Scientist: The target is a DUF4829 domain-containing protein from Clostridiaceae: MFTGCTLTGLWYDGEISRKQADEWAEQYEAKEALVLLSNFDVDASGGDGSLNPNSTYTDWNWILVRNSDSEAWTLKTWGY

The starting nanobody, numbered sequentially along its chain, is: EVQLVESGGGLVQAGGSLRLSCVASGITVRTAVMAWYRQPPGNERDWVATIFGDYIIYADSVKGRFTVSRDNAKNTLYLQMNSLEPEDTATYYCWDTRRNIWGQGTLVTVSS

Predicted complex (target, then binder):
Amino acid sequence: MFTGCTLTGLWYDGEISRKQADEWAEQYEAKEALVLLSNFDVDASGGDGSLNPNSTYTDWNWILVRNSDSEAWTLKTWGY
Amino acid sequence: EVQLVESGGGLVQAGGSLRLSCVASGITVRTAVMAWYRQPPGNERDWVATIFGDYIIYADSVKGRFTVSRDNAKNTLYLQMNSLEPEDTATYYCWDTRRNIWGQGTLVTVSS
């Protein structure tokens, strides 16, 4: 999906993440979820055709989950 | 108390290499969402890379030249910088994204 994309930021916003985290954790049957946000620019290719060419996407979500505080985060999905 | 301490900065000629370290205390780097940022003189902080779990995501400007890694036993995050250019001159910071904690930074100067 990110082929032909220039990622310009990837960050955490606690208000946004906490609003969604319980629902995502339930969906993936995980103890905890975390949402990261990203901005990226898309070239003329449209990211293998799934994205709008020559556009900028903002606040694109990355959904991370884990099953304990001692585990590393796993990326499950991304999008809006 | 959470602390992040960067080191390894210095003066290097263009084309050279440096390895930066970020020693963490009060958090565990293996389970954190960590990032490297840099602030060129007189400019805003720019995102360099983010690491969580087995995922490392780089800004396009450094992809192929910079490598992020961790030593979990030493609770340390690294940034290996190769093929350095004068445009890489900046103060480099490590960042704990969830806790919004920054290190004090380490200065890298790349001369031609």
């Amino acid at each position: 999906m990110f082929t032909g994309c220039t990622l310009t930021g990837l960050w955490y916003d606690g208000e946004i993440s906490r609003k969604q985290a319980d629902e995502w954790a339930e969906q993936y049957e995980a103890k905890e979820a975390l949402v990261l946000l990203s901005n990226f620019d898309v070239d003329a290719s449209g990211g293998d055709g799934s994205l709008n060419p020559n556009s900028t996407y903002t606040d694109w979500n990355w959904i991370l989950v884990r099953n304990s505080d001692s585990e590393a985060w796993t990326l499950k999905t991304w999008g809006y | 108390e959470v602390q992040l301490v960067e080191s390894g900065g210095g003066l290097v000629q263009a084309g050279g290499s440096l390895r930066l370290s970020c020693v963490a205390s009060g958090i565990t780097v293996r389970t954190a969402v960590m990032a490297w940022y840099r602030q060129p003189p007189g400019n805003e902080r720019d995102w360099v890379a983010t690491i969580f779990g087995d995922y490392i995501i780089y800004a396009d400007s450094v992809k192929g030249r910079f490598t992020v890694s961790r030593d979990n036993a030493k609770n340390t995050l690294y940034l290996q910088m190769n093929s350095l250019e004068p445009e890489d001159t900046a103060t480099y910071y490590c960042w704990d994204t969830r806790r919004n904690i920054w290190g004090q930074g380490t200065l890298v100067t790349v001369s031609s």

Colleague: All the structures and outcomes here are model predictions, untested by experiment.

Scientist: What does Phe52Ile+Ile57Lys do to the nanobody?

Colleague: Predicted binding is greatly reduced, with no reliable pose. Both positions lie in CDR2, where Phe52 rests on the target's Leu36, Leu64 and Leu75, and Ile57 on its Leu10 and Trp62. A smaller side chain and a new charge probably suit this hydrophobic surface poorly.

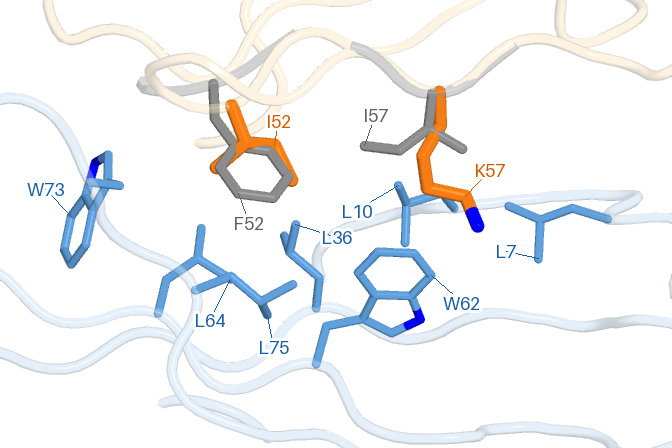
Phe52Ile+Ile57Lys overlaid on the earlier pose near target Leu10, Trp62 and Leu64, with old side chains gray, new ones orange and target residues blue. Here and below, any dashes link polar atoms that lie close in one sampled model; the discussion ignores those that don't recur across predictions.

Scientist: And Phe52Ile+Arg98Trp?

Colleague: It scores far below the start, and its placement is uncertain. In CDR3, Arg98 touches the target's Tyr12 and Leu34 and forms a salt bridge with Glu32, though it also sits near the positive Arg66. Tryptophan removes both charge interactions, but the repeated Phe52Ile could explain the result alone.

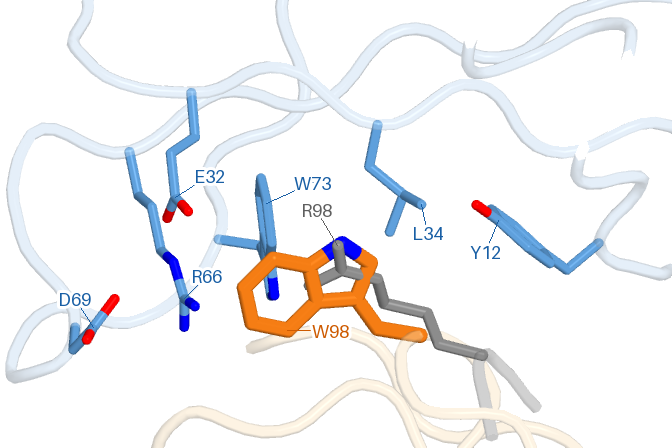
Arg98Trp beside target Tyr12, Glu32, Leu34 and Arg66.

Scientist: What about Tyr55Phe+Thr97Val?

Colleague: Predicted binding is essentially unchanged, so the start remains the incumbent. In CDR2, Phe55 keeps tyrosine's contact with the target's Leu75 but loses Thr74. In CDR3, Thr97 only grazes the target's Tyr12, whereas valine rests on Trp11. Elsewhere, contacts with target Leu36 and Leu10 slip, so gains and losses may cancel.

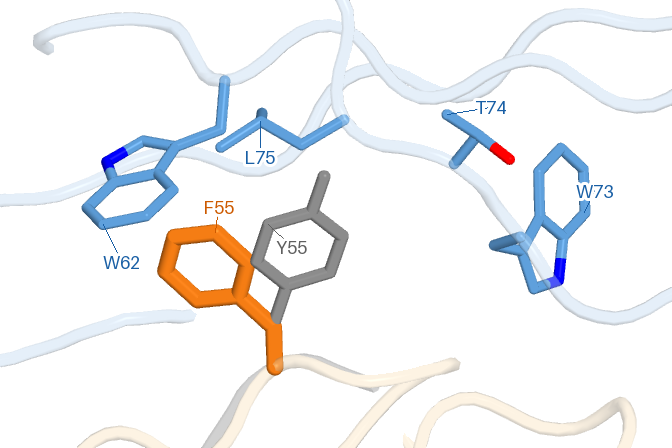
Tyr55Phe beside target Thr74 and Leu75.

Scientist: How does Gly53Ala+Tyr55Gly fare?

Colleague: The predicted effect is strongly negative, leaving no dependable pose. Glycine at 55 strips away the ring lying on the target's Thr74 and Leu75. Gly53, also in CDR2, brushes the target's Ala72 and Trp73, where even a methyl group might be awkward.

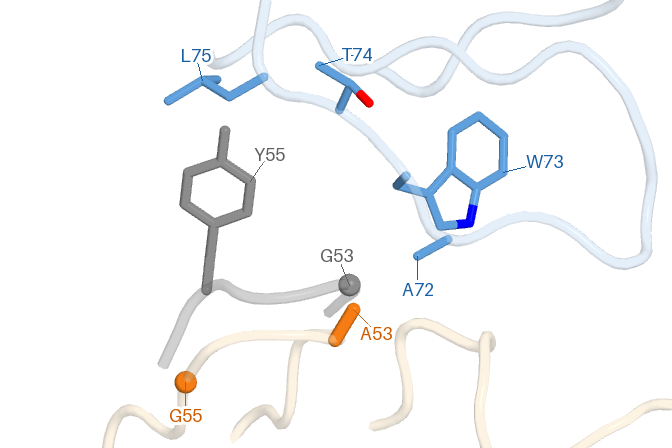
Gly53Ala+Tyr55Gly near target Ala72, Trp73, Thr74 and Leu75.

Scientist: Suppose we take Thr31Ser+Tyr55Leu.

Colleague: That is predicted to bind far more weakly, and the complex is unresolved. Thr31 in CDR1 makes backbone hydrogen bonds with the target's Arg66 and Trp73 and leans on Ser70 and Glu71. Serine could keep those bonds but lacks the methyl, while leucine lacks Tyr55's flat face. Either loss could matter.

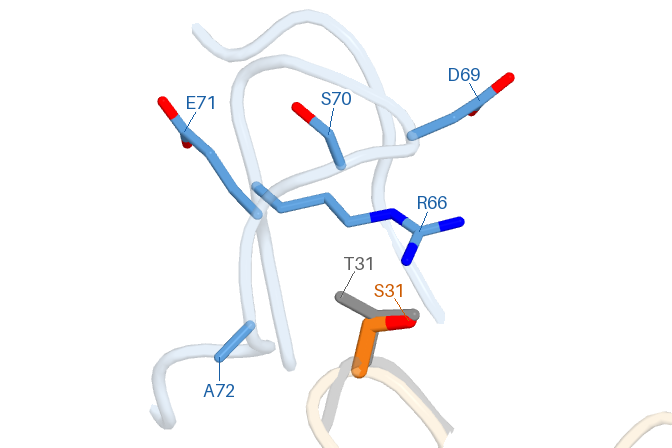
Thr31Ser overlaid on the earlier pose near target Arg66, Ser70 and Glu71.

Scientist: And Phe52Leu+Tyr55Phe?

Colleague: It is expected to reduce affinity sharply, and no convincing pose emerges. Phe55 was tolerated alongside Val97, so suspicion falls on Leu52. Hydrophobicity alone may not replace a ring spanning the target's leucines.

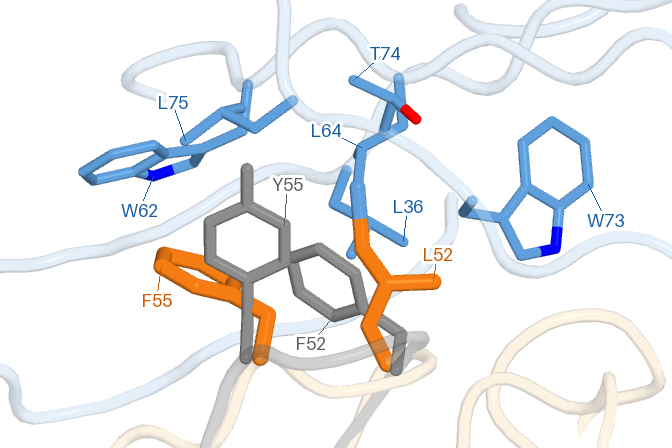
Phe52Leu+Tyr55Phe near target Leu36, Leu64 and Leu75.

Scientist: What happens with Phe52Asn+Arg98Ser?

Colleague: It scores far below the incumbent, without a trustworthy pose. Asparagine offers a polar amide to the target's leucines, and serine gives up Arg98's reach toward target Glu32 and Tyr12. Their effects can't be separated.

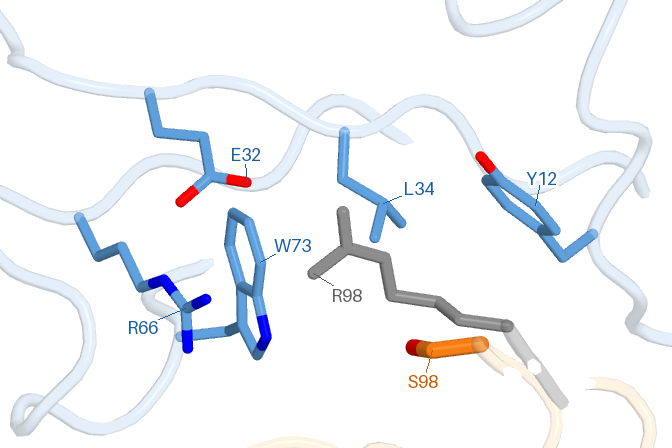
Arg98Ser overlaid on the earlier pose near target Tyr12, Glu32 and Leu34.

Scientist: How about Thr50Asn+Tyr55Trp?

Colleague: Predicted binding drops steeply, and the docking is uncertain. Thr50 in CDR2 rests on the target's Leu10, which may disfavor the more polar asparagine. Tryptophan keeps position 55 aromatic but could be too bulky beside target Thr74 and Leu75.

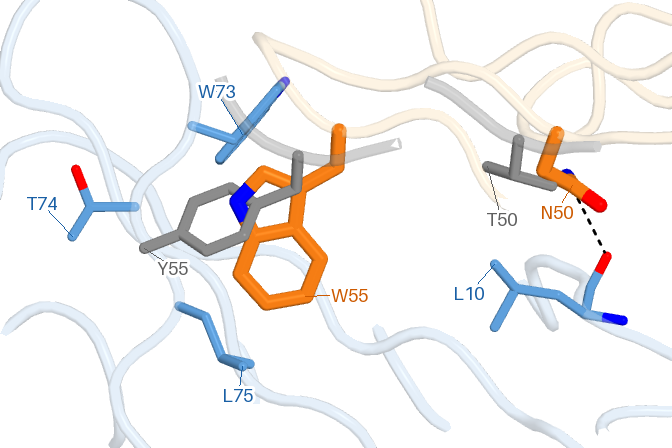
Thr50Asn+Tyr55Trp near target Leu10, Thr74 and Leu75.

Scientist: And Val33Ile+Tyr58Pro?

Colleague: This design is predicted to bind more tightly and becomes the incumbent. Val33 in CDR1 touches the target's Leu36 and Trp73; isoleucine adds Leu34 and Leu64, plausibly filling spare hydrophobic space. Neither residue at CDR2 position 58 makes steady contact, though proline could shape the backbone. The binder's Asp60 also gains a backbone hydrogen bond with target Leu7, and Thr97 settles on target Tyr12. Either swap may contribute.

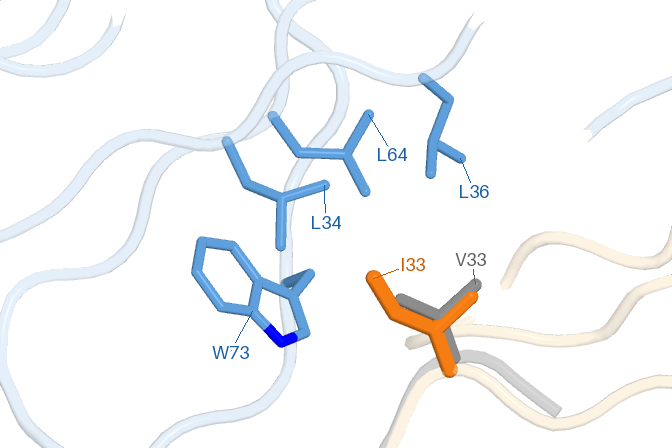
Val33Ile among target Leu34, Leu36, Leu64 and Trp73.

Scientist: From there, what does Ile33Phe+Gly53Phe do?

Colleague: The predicted effect is strongly negative, with no credible pose. Ile33 already nestles among the target's leucines, and Gly53 lies beside its Ala72 and Trp73, so a ring at either site could cause crowding.

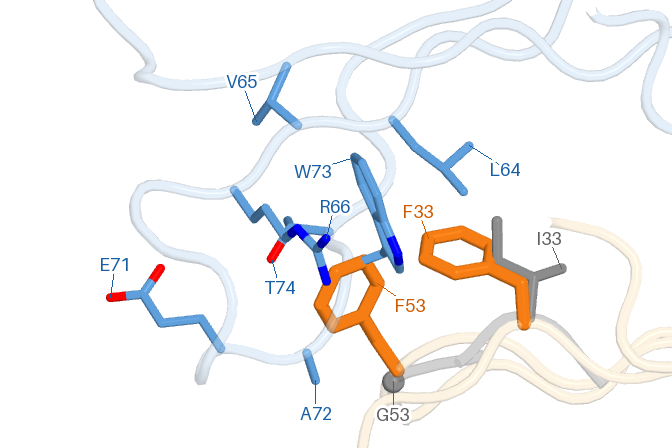
Ile33Phe+Gly53Phe overlaid on the earlier pose near target Leu64, Ala72 and Trp73.

Scientist: What about Tyr55Ala+Arg98Leu?

Colleague: It is predicted to bind much more weakly, and its position is unclear. Alanine can't cover the target's Thr74 and Leu75 as tyrosine does. Leucine drops the salt bridge to target Glu32, but with the ring also gone, that says little about position 98.

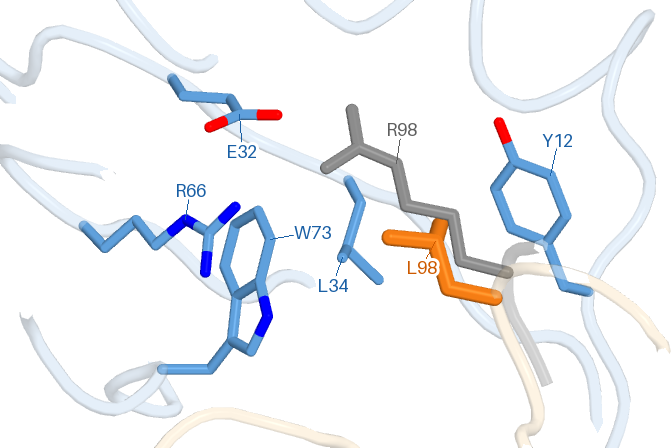
Arg98Leu beside target Tyr12, Glu32 and Leu34.

Scientist: And Gly53Met+Tyr55Met?

Colleague: Predicted binding is greatly reduced, again without a settled pose. Methionine adds bulk beside the target's Ala72 and Trp73 and replaces the rigid ring on Leu75 with a flexible chain. Both changes could hurt.

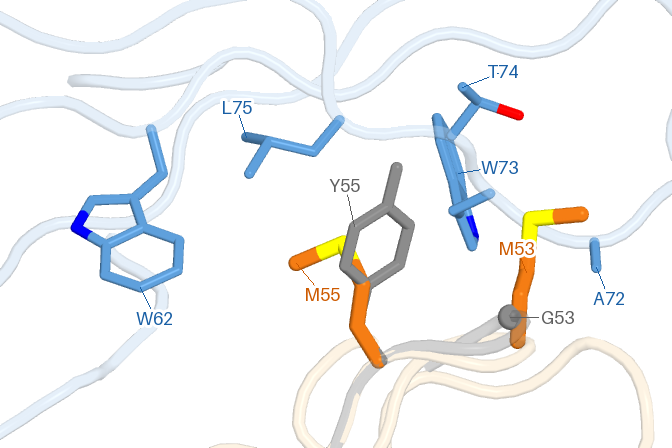
Gly53Met+Tyr55Met overlaid on the earlier pose near target Ala72, Trp73 and Leu75.

Scientist: How does Phe52Ser+Gly53Arg compare?

Colleague: It scores far below the incumbent and can't be placed with confidence. Phe52 now touches the target's Trp73 as well as the leucines, and serine would probably leave a gap there. Arginine meanwhile brings a long, charged chain where glycine has none.

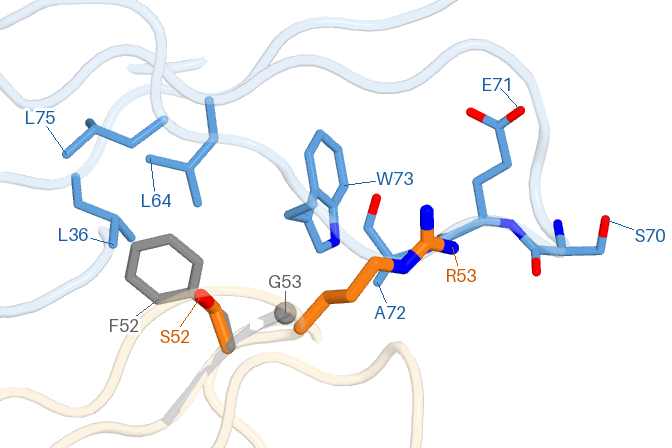
Phe52Ser+Gly53Arg overlaid on the earlier pose near target Leu36, Leu64 and Trp73.

Scientist: What comes of Thr50Val+Thr97Arg?

Colleague: The pair is expected to reduce affinity greatly, and yields no reliable pose. Valine keeps threonine's shape against the target's Leu10 but loses the hydroxyl. Arginine is the more drastic swap and may not fit where Thr97 meets target Tyr12, though neither change is isolated.

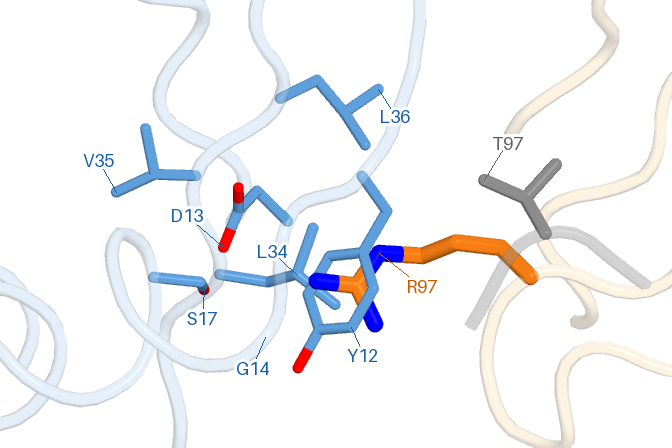
Thr97Arg overlaid on the earlier pose near target Tyr12, Leu34 and Leu36.

Scientist: And Gly53Ser+Tyr55Phe?

Colleague: Predicted binding is much reduced. Ser53 gains a hydrogen bond to the backbone of the target's Trp73, and Phe55 keeps Leu75 while losing Thr74. The binder's Thr31 picks up target Ala72, but Phe52 leaves Trp73 and Asp60 loses its bond to target Leu7. Since Phe55 was tolerated earlier, serine may be nudging the binder out of place. A new hydrogen bond doesn't guarantee a gain.

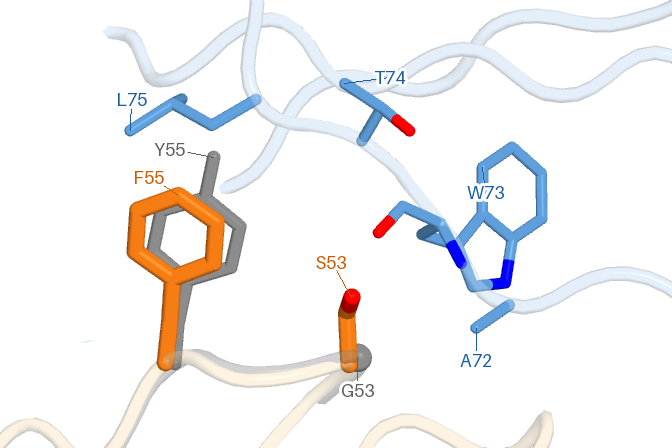
Gly53Ser+Tyr55Phe near target Ala72, Trp73, Thr74 and Leu75.

Scientist: What about Ile33Arg+Phe52Tyr?

Colleague: The predicted effect is strongly negative, with no dependable pose. Both positions face the target's Leu36, Leu64 and Trp73. Burying a charge or a hydroxyl there would probably cost contact with water and offer little in return.

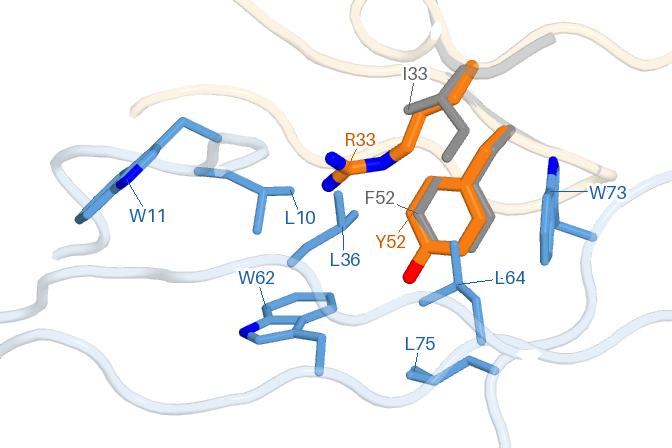
Ile33Arg+Phe52Tyr overlaid on the earlier pose near target Leu36, Leu64 and Trp73.

Scientist: And Arg30Tyr+Arg98Val?

Colleague: Predicted binding is improved, making this the incumbent. In CDR1, Arg30's hydrogen bond to the backbone of the target's Ser70 gives way to tyrosine resting on Ala72. Val98 retains target Tyr12 but gives up Leu34, Trp73 and the Glu32 salt bridge, and the binder's Phe52 loses target Leu36. Relieving repulsion from the target's Arg66 may outweigh those losses, or the new ring may be responsible.

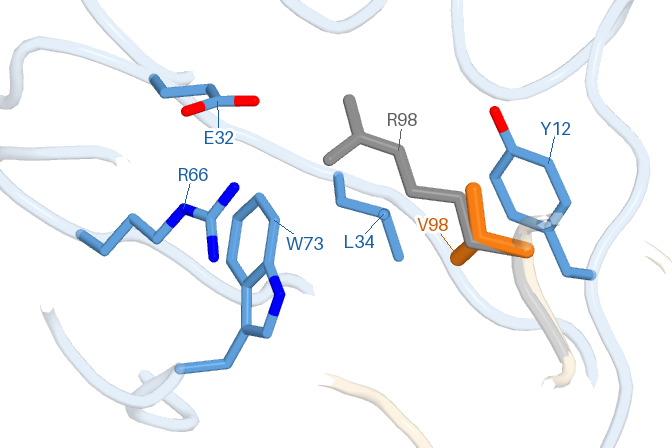
Arg98Val beside target Tyr12, Glu32 and Arg66.

Scientist: What does Phe52Ile+Val98Ile do on that background?

Colleague: It is predicted to bind more weakly. Ile98 adds the target's Leu34 to Tyr12, but Ile52 holds only Leu64, losing Trp73 and Leu75. The binder's Ile33 also slips off target Leu64. The missing ring is the likelier cause.

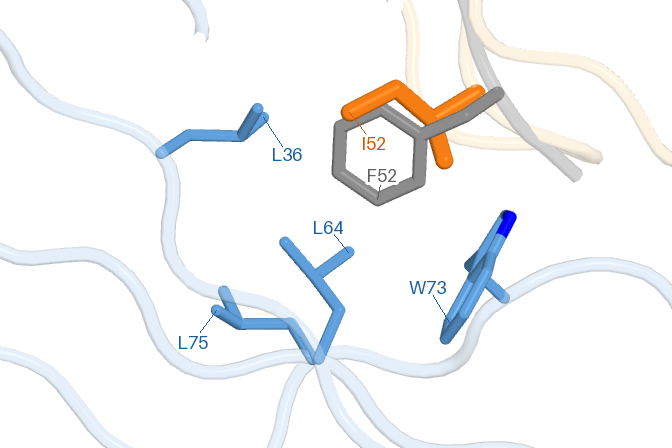
Phe52Ile near target Leu64, Trp73 and Leu75.

Scientist: And Ile57Tyr+Trp95Val?

Colleague: That is expected to enhance affinity, and both swaps are kept. Tyr57 retains the target's Leu10 and Trp62 and reaches Leu7, plausibly covering more hydrophobic surface. In CDR3, neither Trp95 in the incumbent nor its replacement makes steady contact, so contacts can't explain any effect there. The gain comes despite Ile33 losing target Leu36 and Thr97 losing target Tyr12.

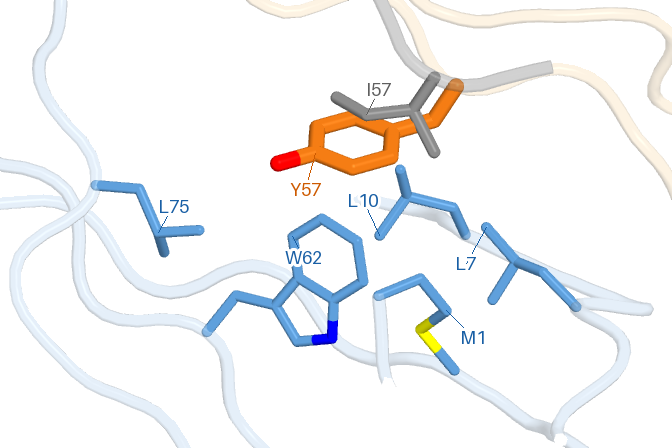
Ile57Tyr beside target Leu7, Leu10 and Trp62.

Scientist: Which design is best overall?

Colleague: That last one, which scores far above the start and has a confidently predicted interface. It carries Arg30Tyr+Val33Ile+Ile57Tyr+Tyr58Pro+Trp95Val+Arg98Val: EVQLVESGGGLVQAGGSLRLSCVASGITVYTAIMAWYRQPPGNERDWVATIFGDYIYPADSVKGRFTVSRDNAKNTLYLQMNSLEPEDTATYYCVDTVRNIWGQGTLVTVSS

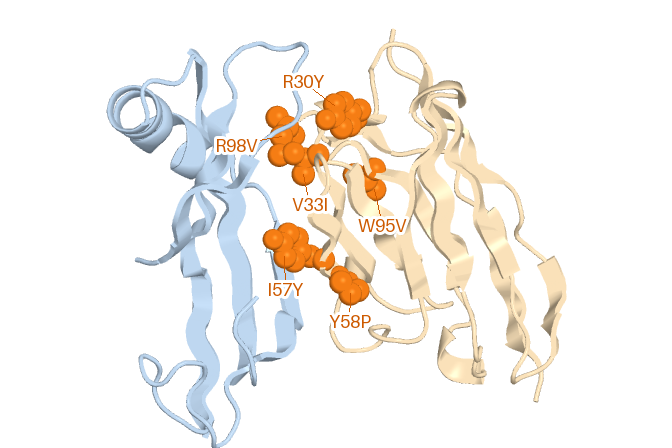
The final complex, with the target pale blue, the binder pale orange and side chains that differ from the start as orange spheres.

Scientist: So what does this target want from a binder?

Colleague: The predictions favor close hydrophobic packing across its strands. At the center, that means a branched Ile33 against the target's Leu34, Leu64 and Trp73, and the ring of Phe52 against Leu64 and Trp73. The binder's Tyr55 lies on target Leu75 and now hydrogen-bonds to its backbone. Framework Trp47, the small Thr50 and the aromatic Tyr57 gather around target Leu10, with Tyr57 also covering Leu7 and Trp62.

At the edges, the predictions favor backbone hydrogen bonds from Thr31 to the target's Arg66 and Trp73, and from Asp60 to its Leu7. They also favor a ring at 30 on target Ala72 and a small, uncharged residue at 98 on target Tyr12, with no need for the salt bridge.

The swaps all come in pairs, so individual preferences remain inferences. Still, the predictions argue against replacing Phe52, giving position 53 a side chain, removing the ring at 55, or pushing charge or excess bulk into the hydrophobic center.